# A nanobody against an ArsR-type protein from Planococcaceae

The target was an HTH arsR-type domain-containing protein from Planococcaceae, with this sequence: MDYIALEQYLKGIGDQNRLRILTYLMHESLCVCELTELLDMTQPAISQHMRKLKTADIVSEEKRGRWTIWSLNVRHPQYPVLIHLLSLLPAPARTVEDLIIEGKKVMCEE

The starting binder was a nanobody of 113 residues: DVQLVESGGGLVQPGGSLRLSCAASESTFRRYGIAWYRQGPGEQRELVAVILRNGYGDYADSVKGRFTISRDNAKNMVYLLMSNLRPEDTAVYYCNRVDRGPWGQGTQVTVSS

A model of the two together, with the target as the first chain:
Amino acid sequence: MDYIALEQYLKGIGDQNRLRILTYLMHESLCVCELTELLDMTQPAISQHMRKLKTADIVSEEKRGRWTIWSLNVRHPQYPVLIHLLSLLPAPARTVEDLIIEGKKVMCEE
Amino acid sequence: DVQLVESGGGLVQPGGSLRLSCAASESTFRRYGIAWYRQGPGEQRELVAVILRNGYGDYADSVKGRFTISRDNAKNMVYLLMSNLRPEDTAVYYCNRVDRGPWGQGTQVTVSS
Repeated sequence: MDYIALEQYLKGIGDQNRLRILTYLMHESLCVCELTELLDMTQPAISQHMRKLKTADIVSEEKRGRWTIWSLNVRHPQYPVLIHLLSLLPAPARTVEDLIIEGKKVMCEE
Repeated sequence: DVQLVESGGGLVQPGGSLRLSCAASESTFRRYGIAWYRQGPGEQRELVAVILRNGYGDYADSVKGRFTISRDNAKNMVYLLMSNLRPEDTAVYYCNRVDRGPWGQGTQVTVSS
């Protein structure tokens, strides 16, 4: 990795809301609808952040039927560094399981 | 802290199979993504596979299609089924939470004829 590549990576993660998204993806793969509920952000804002993260190769998408499931890109050379940085941040307050228990919208079924 | 214990390693011939186990002492284990890593002789530890708490698995390119990661949250277990083993898979295998050390002692896998 050279200086230019590292700069692009750091710019990709260097946003408060993208860091919040990434902490949720550390232990759970999620669709945009689930992220909107977990983070109290609008769906368009989440989608824009996911596109920026994808462009920087920080996240991976997987199609499950008609849904897009997002996860961290574990094959990225800097994935261990990302995990270390995220582990310094407060743990996510809730998971998808917590949303289901609270009677909130169930996402990304089937 | 939750301690994770690796087991299931051994000596196997090329083309053979092994199933590694990762056991946790506490139920909070199921809140975490779990990863398997390996370290060959004189090599740095490398990621092998990850399984997230909702069952999604992903793999390093070197093992994709040959290894399968799975979890049983009721038993606080994560498994790595290794198929079509090659001499290059010889290493000490470790499991851990994706977000933590410390490392356990690992389990040795040796692929040799």

We number residues sequentially along each chain, rather than by an antibody scheme. Every structure and every change in binding here was predicted by computation, and none was observed at the bench.

Let's begin with the site. The target's Met26 and His27 closed a helix, which ran into a loop carrying Glu28 and Ser29. All three of the nanobody's binding loops, CDR1, CDR2 and CDR3, met at His27. To one side, CDR2 and the framework reached the target's Val74, Arg75 and Tyr79, and to the other lay the target's stretch from Ala91 to Asp98. Each variant was built on the best design up to that point, which we will call the parent.

## CDR2 and the target's His27 to Ser29

With Tyr56Lys, the binder likely ranked far below its parent. The binder's Tyr56, in CDR2, had rested against the target's Ser29, and with lysine there the model found no reliable way to dock the two proteins. Perhaps, in this version of the loop, a flexible chain could not replace the support of a flat ring.

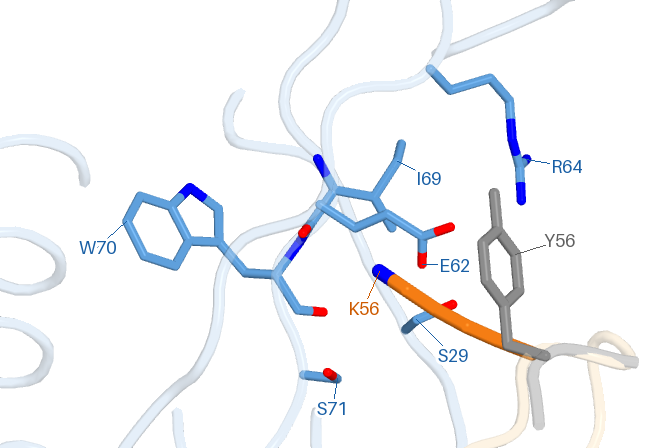
Tyr56Lys overlaid on the parent's pose near the target's Ser29, Glu62 and Ser71, with the old side chain gray, the new one orange and target residues blue. In every panel, a dashed line is a polar contact in that particular model; the text follows the consensus of the predictions, so the two can differ.

Given Arg53His, predicted binding dropped steeply. The binder's Arg53 had made a backbone-to-backbone hydrogen bond with the target's His27, lain against His27, Glu28 and Thr95, and formed a salt bridge with Glu28. The histidine variant had no convincing placement. A rigid, polar ring may have been a poor substitute for the hydrocarbon stem of arginine.

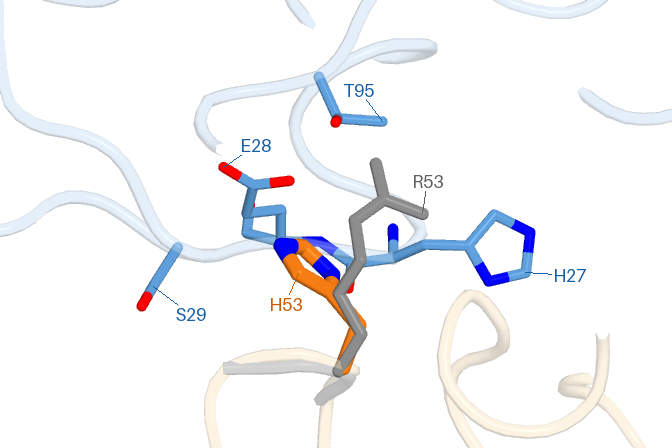
Arg53His on the parent's pose, beside the target's His27, Glu28 and Thr95.

In terms of modelled binding, Leu52Ser was a long step backward. The binder's Leu52 had spanned the target's His27, Glu28 and Ser29, and the serine variant did not settle on the site. Serine is small and polar, so it probably left uncovered much of the surface that leucine had buried.

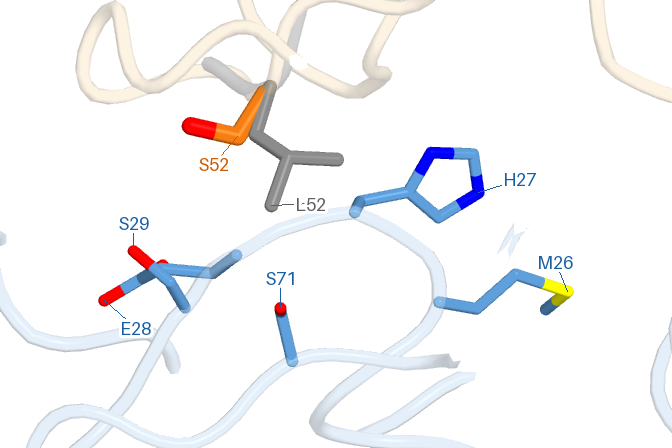
Leu52Ser on the parent's pose, facing the target's His27, Glu28 and Ser29.

The binder with Val50Leu + Leu52Asn + Arg53Asn was expected to bind far less avidly than the parent. These mutations enlarged the side chain that touched the target's Val74 and put short amides at both positions covering His27 and Glu28. No dependable complex emerged. Lost nonpolar contact is a plausible cause, although we cannot divide the blame among the mutations.

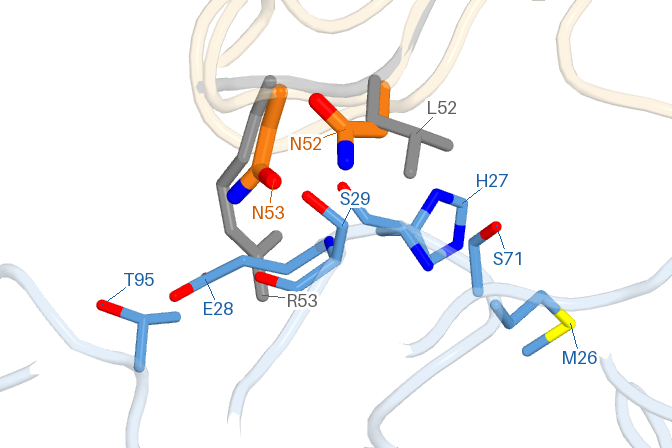
Leu52Asn and Arg53Asn on the parent's pose, around the target's His27, Glu28 and Ser29.

For Arg53His + Tyr56Asp + Asp58Lys, the computed verdict was a badly impaired binder, again without a trustworthy docking. The binder's Asp58 had touched the target's Val74 and paired with Arg75, so lysine would have set positive against positive. Aspartate at 56 also removed the ring from Ser29. But Arg53His had been very costly alone, so this result says little about its companions.

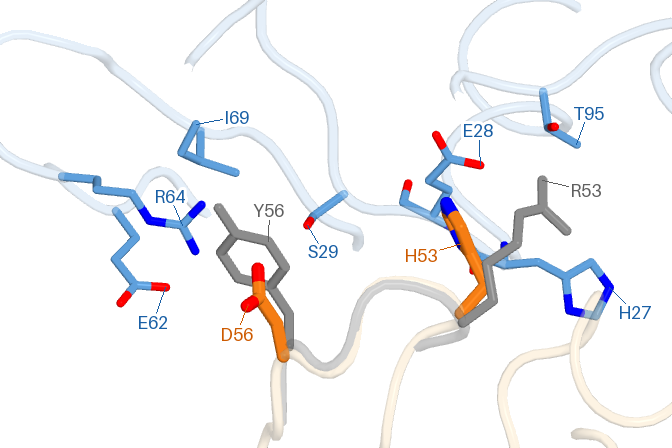
Arg53His and Tyr56Asp on the parent's pose, with the target's His27, Glu28, Ser29 and Glu62.

## CDR1 and the neighboring CDR2

Under Gly33Ile, predicted binding was much worse. The backbone of the binder's Gly33, in CDR1, had hydrogen-bonded to the target's His27, and the isoleucine variant could not be positioned with any certainty. Glycine lets a partner come right up to the main chain, and a bulky, branched side chain probably obstructed that approach.

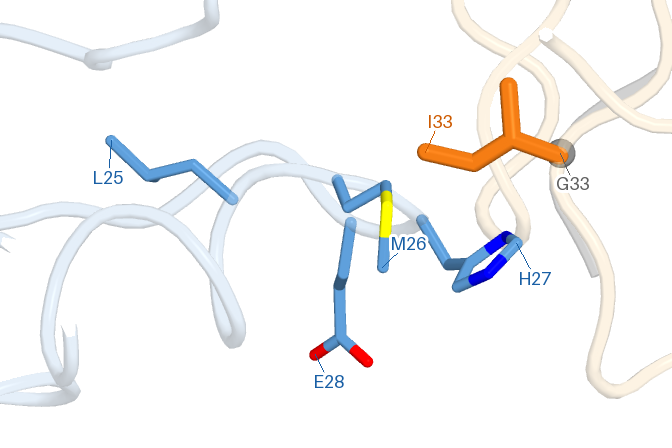
Gly33Ile on the parent's pose, next to the target's Met26 and His27.

Arg53Gln likely placed the binder well below the parent. Glutamine retained some of arginine's length, but it ended in a neutral, polar amide, and no reliable complex was found. We might infer that it offered neither a charge to pair with the target's Glu28 nor enough nonpolar surface to compensate.

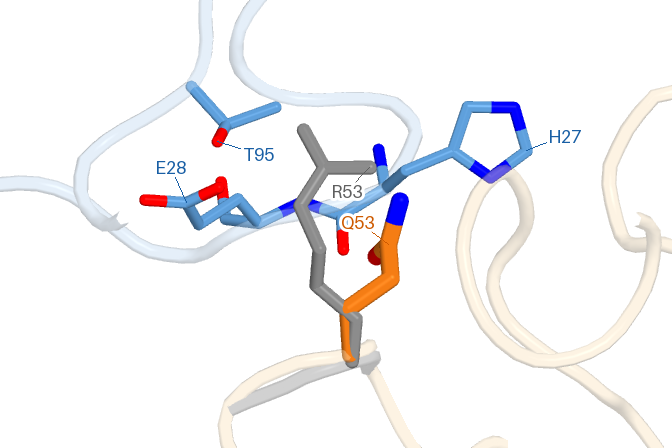
Arg53Gln on the parent's pose, near the target's His27, Glu28 and Thr95.

With Ile34Met, predicted binding rose, and this variant became the parent. Neither side chain at this CDR1 position made lasting contact with the target. In fact, the binder's Arg53 stopped leaning on the target's His27, and its Asp99 lost a hydrogen bond to the same residue. So the contacts do not explain the gain. Position 34 usually points into a nanobody's core, and methionine may have altered how the loop was supported.

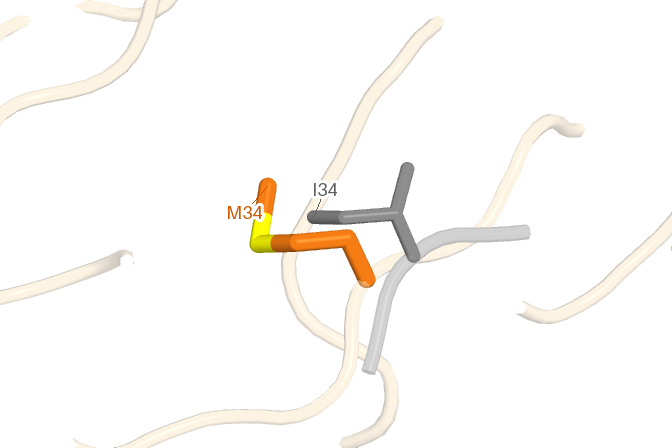
Ile34Met, with no target residue close enough to be drawn.

As far as computed binding went, Arg31Thr + Asp58Tyr was a major setback. In this parent, the binder's Arg31 had hydrogen-bonded to the backbone of the target's Pro92, while Asp58 still touched Val74 and paired with Arg75. The variant had no credible bound arrangement. Threonine was probably too short to reach Pro92, and tyrosine had no negative charge for Arg75, so either mutation could have been responsible.

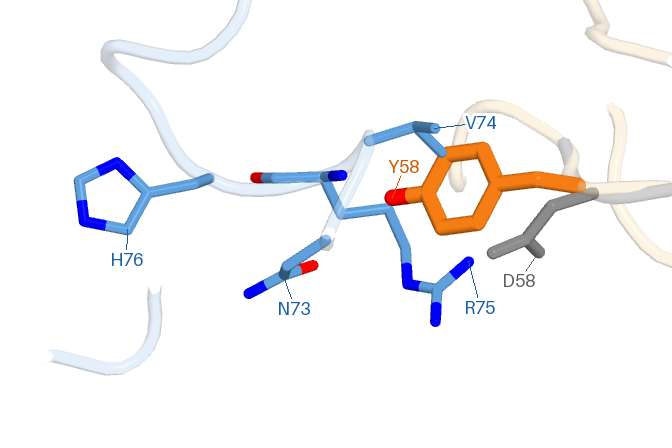
Asp58Tyr on the parent's pose, beside the target's Val74 and Arg75.

The binder with Arg31Tyr was predicted to hold the target much less tightly than the parent did. Here position 31 changed alone, and that was enough to leave the docking uncertain. Arginine's long, flexible chain can deliver a hydrogen-bond donor to a backbone carbonyl like that of the target's Pro92, which a stiff ring presumably could not do as well.

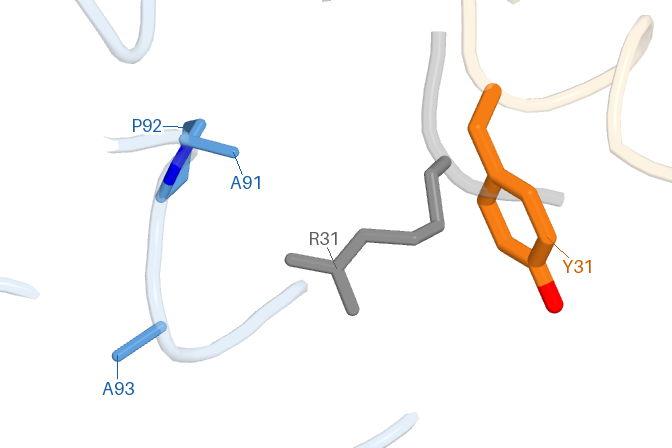
Arg31Tyr near the target's Ala91, Pro92 and Ala93.

## CDR3 and the target's helices

The modelled verdict on Val98Pro + Arg100Glu was a severely weakened binder. In CDR3, Val98 had sat against the target's Met26 and His27, whereas Arg100 had only grazed Pro80, Ile83 and His84. The variant found no convincing place on the target. Proline restricts the backbone and may have distorted the loop, but the charge reversal at 100 could also have mattered.

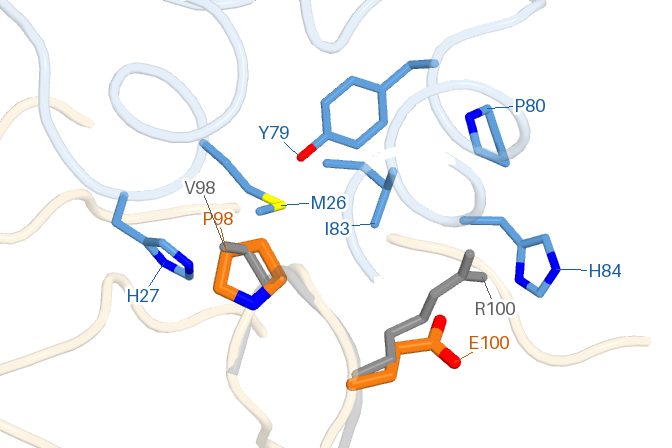
Val98Pro and Arg100Glu facing the target's Met26, His27, Ile83 and His84.

## Around the CDR2 turn

Under Asn54Asp, predicted binding was better, and the mutation was carried forward alongside Met34. The binder's Asn54 had hydrogen-bonded to the target's Ser29, including its backbone. Aspartate preserved that bonding and also came to rest against Glu28. It has nearly the shape of asparagine, and its carboxylate is a strong acceptor for a hydroxyl or a backbone NH. That may have outweighed any repulsion from Glu28.

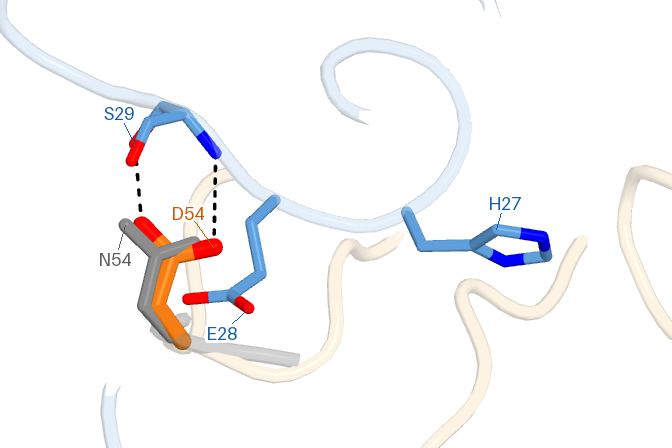
Asn54Asp beside the target's Glu28 and Ser29.

With Arg30Met + Tyr32Asn + Leu52Val, the binder likely fell far behind the new parent, and no reliable docking remained. The binder's Arg30 had made no persistent target contact, but Tyr32 had lain against the target's His27, and Leu52 against His27, Glu28 and Ser29. Shrinking both probably stripped cover from the center of the site, though their separate effects are unknown.

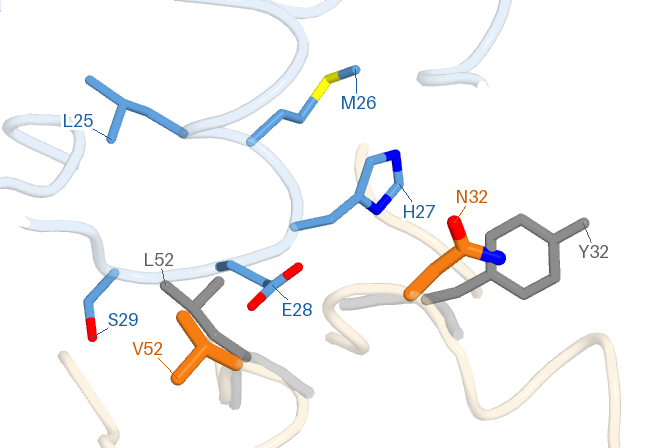
Tyr32Asn and Leu52Val on the parent's pose, around the target's His27, Glu28 and Ser29.

Given Arg53Leu + Tyr56Lys, computed binding rose, and both mutations entered the parent. The binder's Arg53 had by then formed salt bridges with the target's Glu28 and Glu97. Leucine gave those up, but kept the backbone bond to His27 and the contact with Glu28 and Thr95, and it restored packing against His27. Tyr56 had touched the target's Ser29 and Ser71 and hydrogen-bonded to the latter. Lysine stayed against Ser71 and formed a salt bridge with Glu62. The binder's Arg31 also regained its bond to the backbone of Pro92.

Notice that Tyr56Lys alone had fared very poorly in the starting design. This time it had Met34, Leu53 and Asp54 for company, so its effect apparently depended on context. Position 53, for its part, evidently did not need a charge here, and nonpolar bulk may be what leucine shared with arginine.

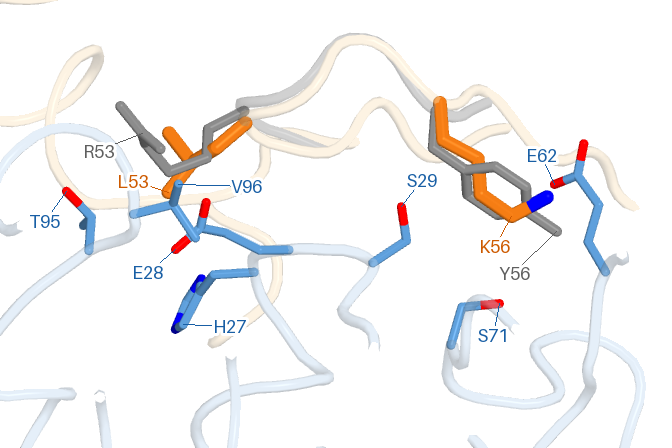
Arg53Leu and Tyr56Lys with the target's His27, Glu28, Glu62, Ser71 and Thr95.

## Across the three loops

In terms of predicted binding, Met34Thr + Tyr59Ser + Val98Ile was an improvement, and this variant became the parent. The binder's position 34 still had no lasting target contact. Tyr59 had made a backbone hydrogen bond to the target's Arg75, which serine merely brushed, and the framework's Asp61 lost its packing there. In CDR3, Val98 had by then touched only Met26, while the larger isoleucine reached Ile83 as well. The binder's Arg30 also gained a salt bridge with the target's Glu97. The added hydrophobic contact is an appealing explanation, but none of these mutations was tested alone.

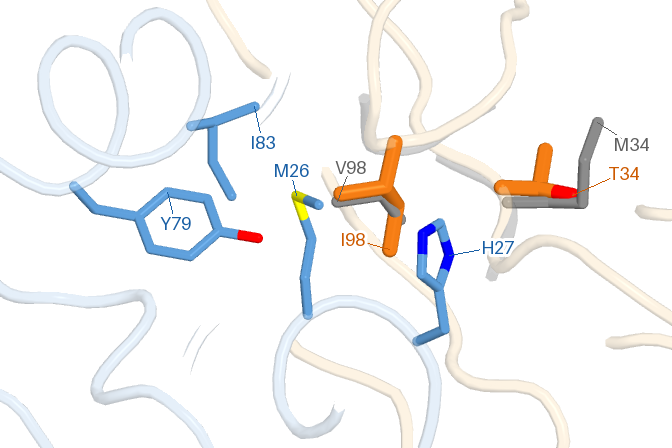
Val98Ile and Met34Thr, with the target's Met26, His27 and Ile83.

The binder with Arg30Lys + Leu52Asn + Asp99Ser was expected to bind less avidly than the parent, and was not kept. The binder's Arg30 had paired with the target's Glu97 and Asp98, whereas lysine held only Glu97. Asn52 stayed against His27 and hydrogen-bonded to Ser29, but lost leucine's packing on Glu28 and Ser29. Asp99 had touched Met26, His27 and Ser87, with a backbone bond to Ser87, and serine touched only Ile83.

There were gains elsewhere: the binder's Tyr32 met the target's Ala91, Ile98 met His27, and Arg100 bonded to the backbone of Ser87. These apparently did not make up for the losses.

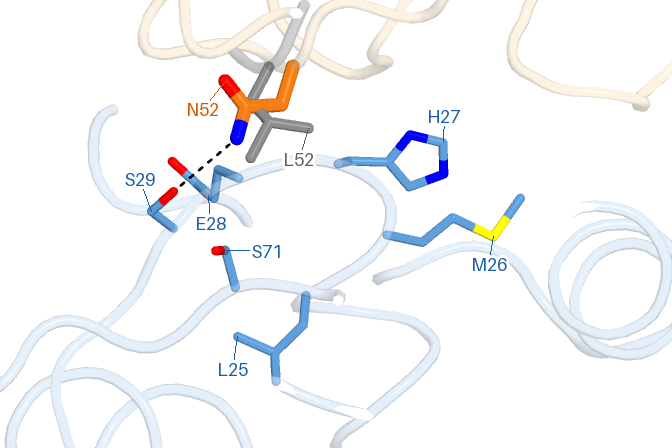
Leu52Asn facing the target's His27, Glu28 and Ser29.

## The whole interface

The best design overall carried Ile34Thr + Arg53Leu + Asn54Asp + Tyr56Lys + Tyr59Ser + Val98Ile. It was predicted to bind far better than the starting nanobody, and its interface was modelled with confidence.

Its sequence was: DVQLVESGGGLVQPGGSLRLSCAASESTFRRYGTAWYRQGPGEQRELVAVILLDGKGDSADSVKGRFTISRDNAKNMVYLLMSNLRPEDTAVYYCNRIDRGPWGQGTQVTVSS

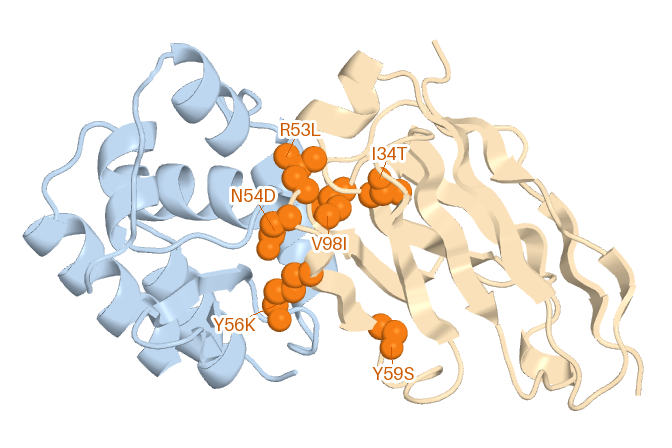
The final complex, with the target pale blue, the binder pale orange and side chains that differ from the start as orange spheres.

So what did this target want? The predictions favored close cover of its His27 to Ser29 stretch, using the binder's Tyr32, Gly33, Leu52 and Leu53, with backbone bonds to His27 from positions 33 and 53. They favored a short hydrogen-bond acceptor, Asp54, at the target's Ser29. On the flanks, the best design used nonpolar side chains: Ile98 against the target's Met26 and Ile83, and Leu47 and Val50 against its Val74 and Tyr79 patch.

Around that center, the favored design matched charges. The binder's Arg30 faced the target's Glu97 and Asp98, Lys56 faced Glu62, and Asp58 and Asp61 faced Arg75, while Arg31 reached the backbone of Pro92.

The predictions argued against bulk at 33, smaller or polar side chains at 52, histidine or amides at 53, and tyrosine at 31. Replacing Asp58 or putting proline at 98 also looked risky, though only combinations tested them. And they favored lysine at 56 only in the company of other mutations, so that choice is best judged together with its neighbors.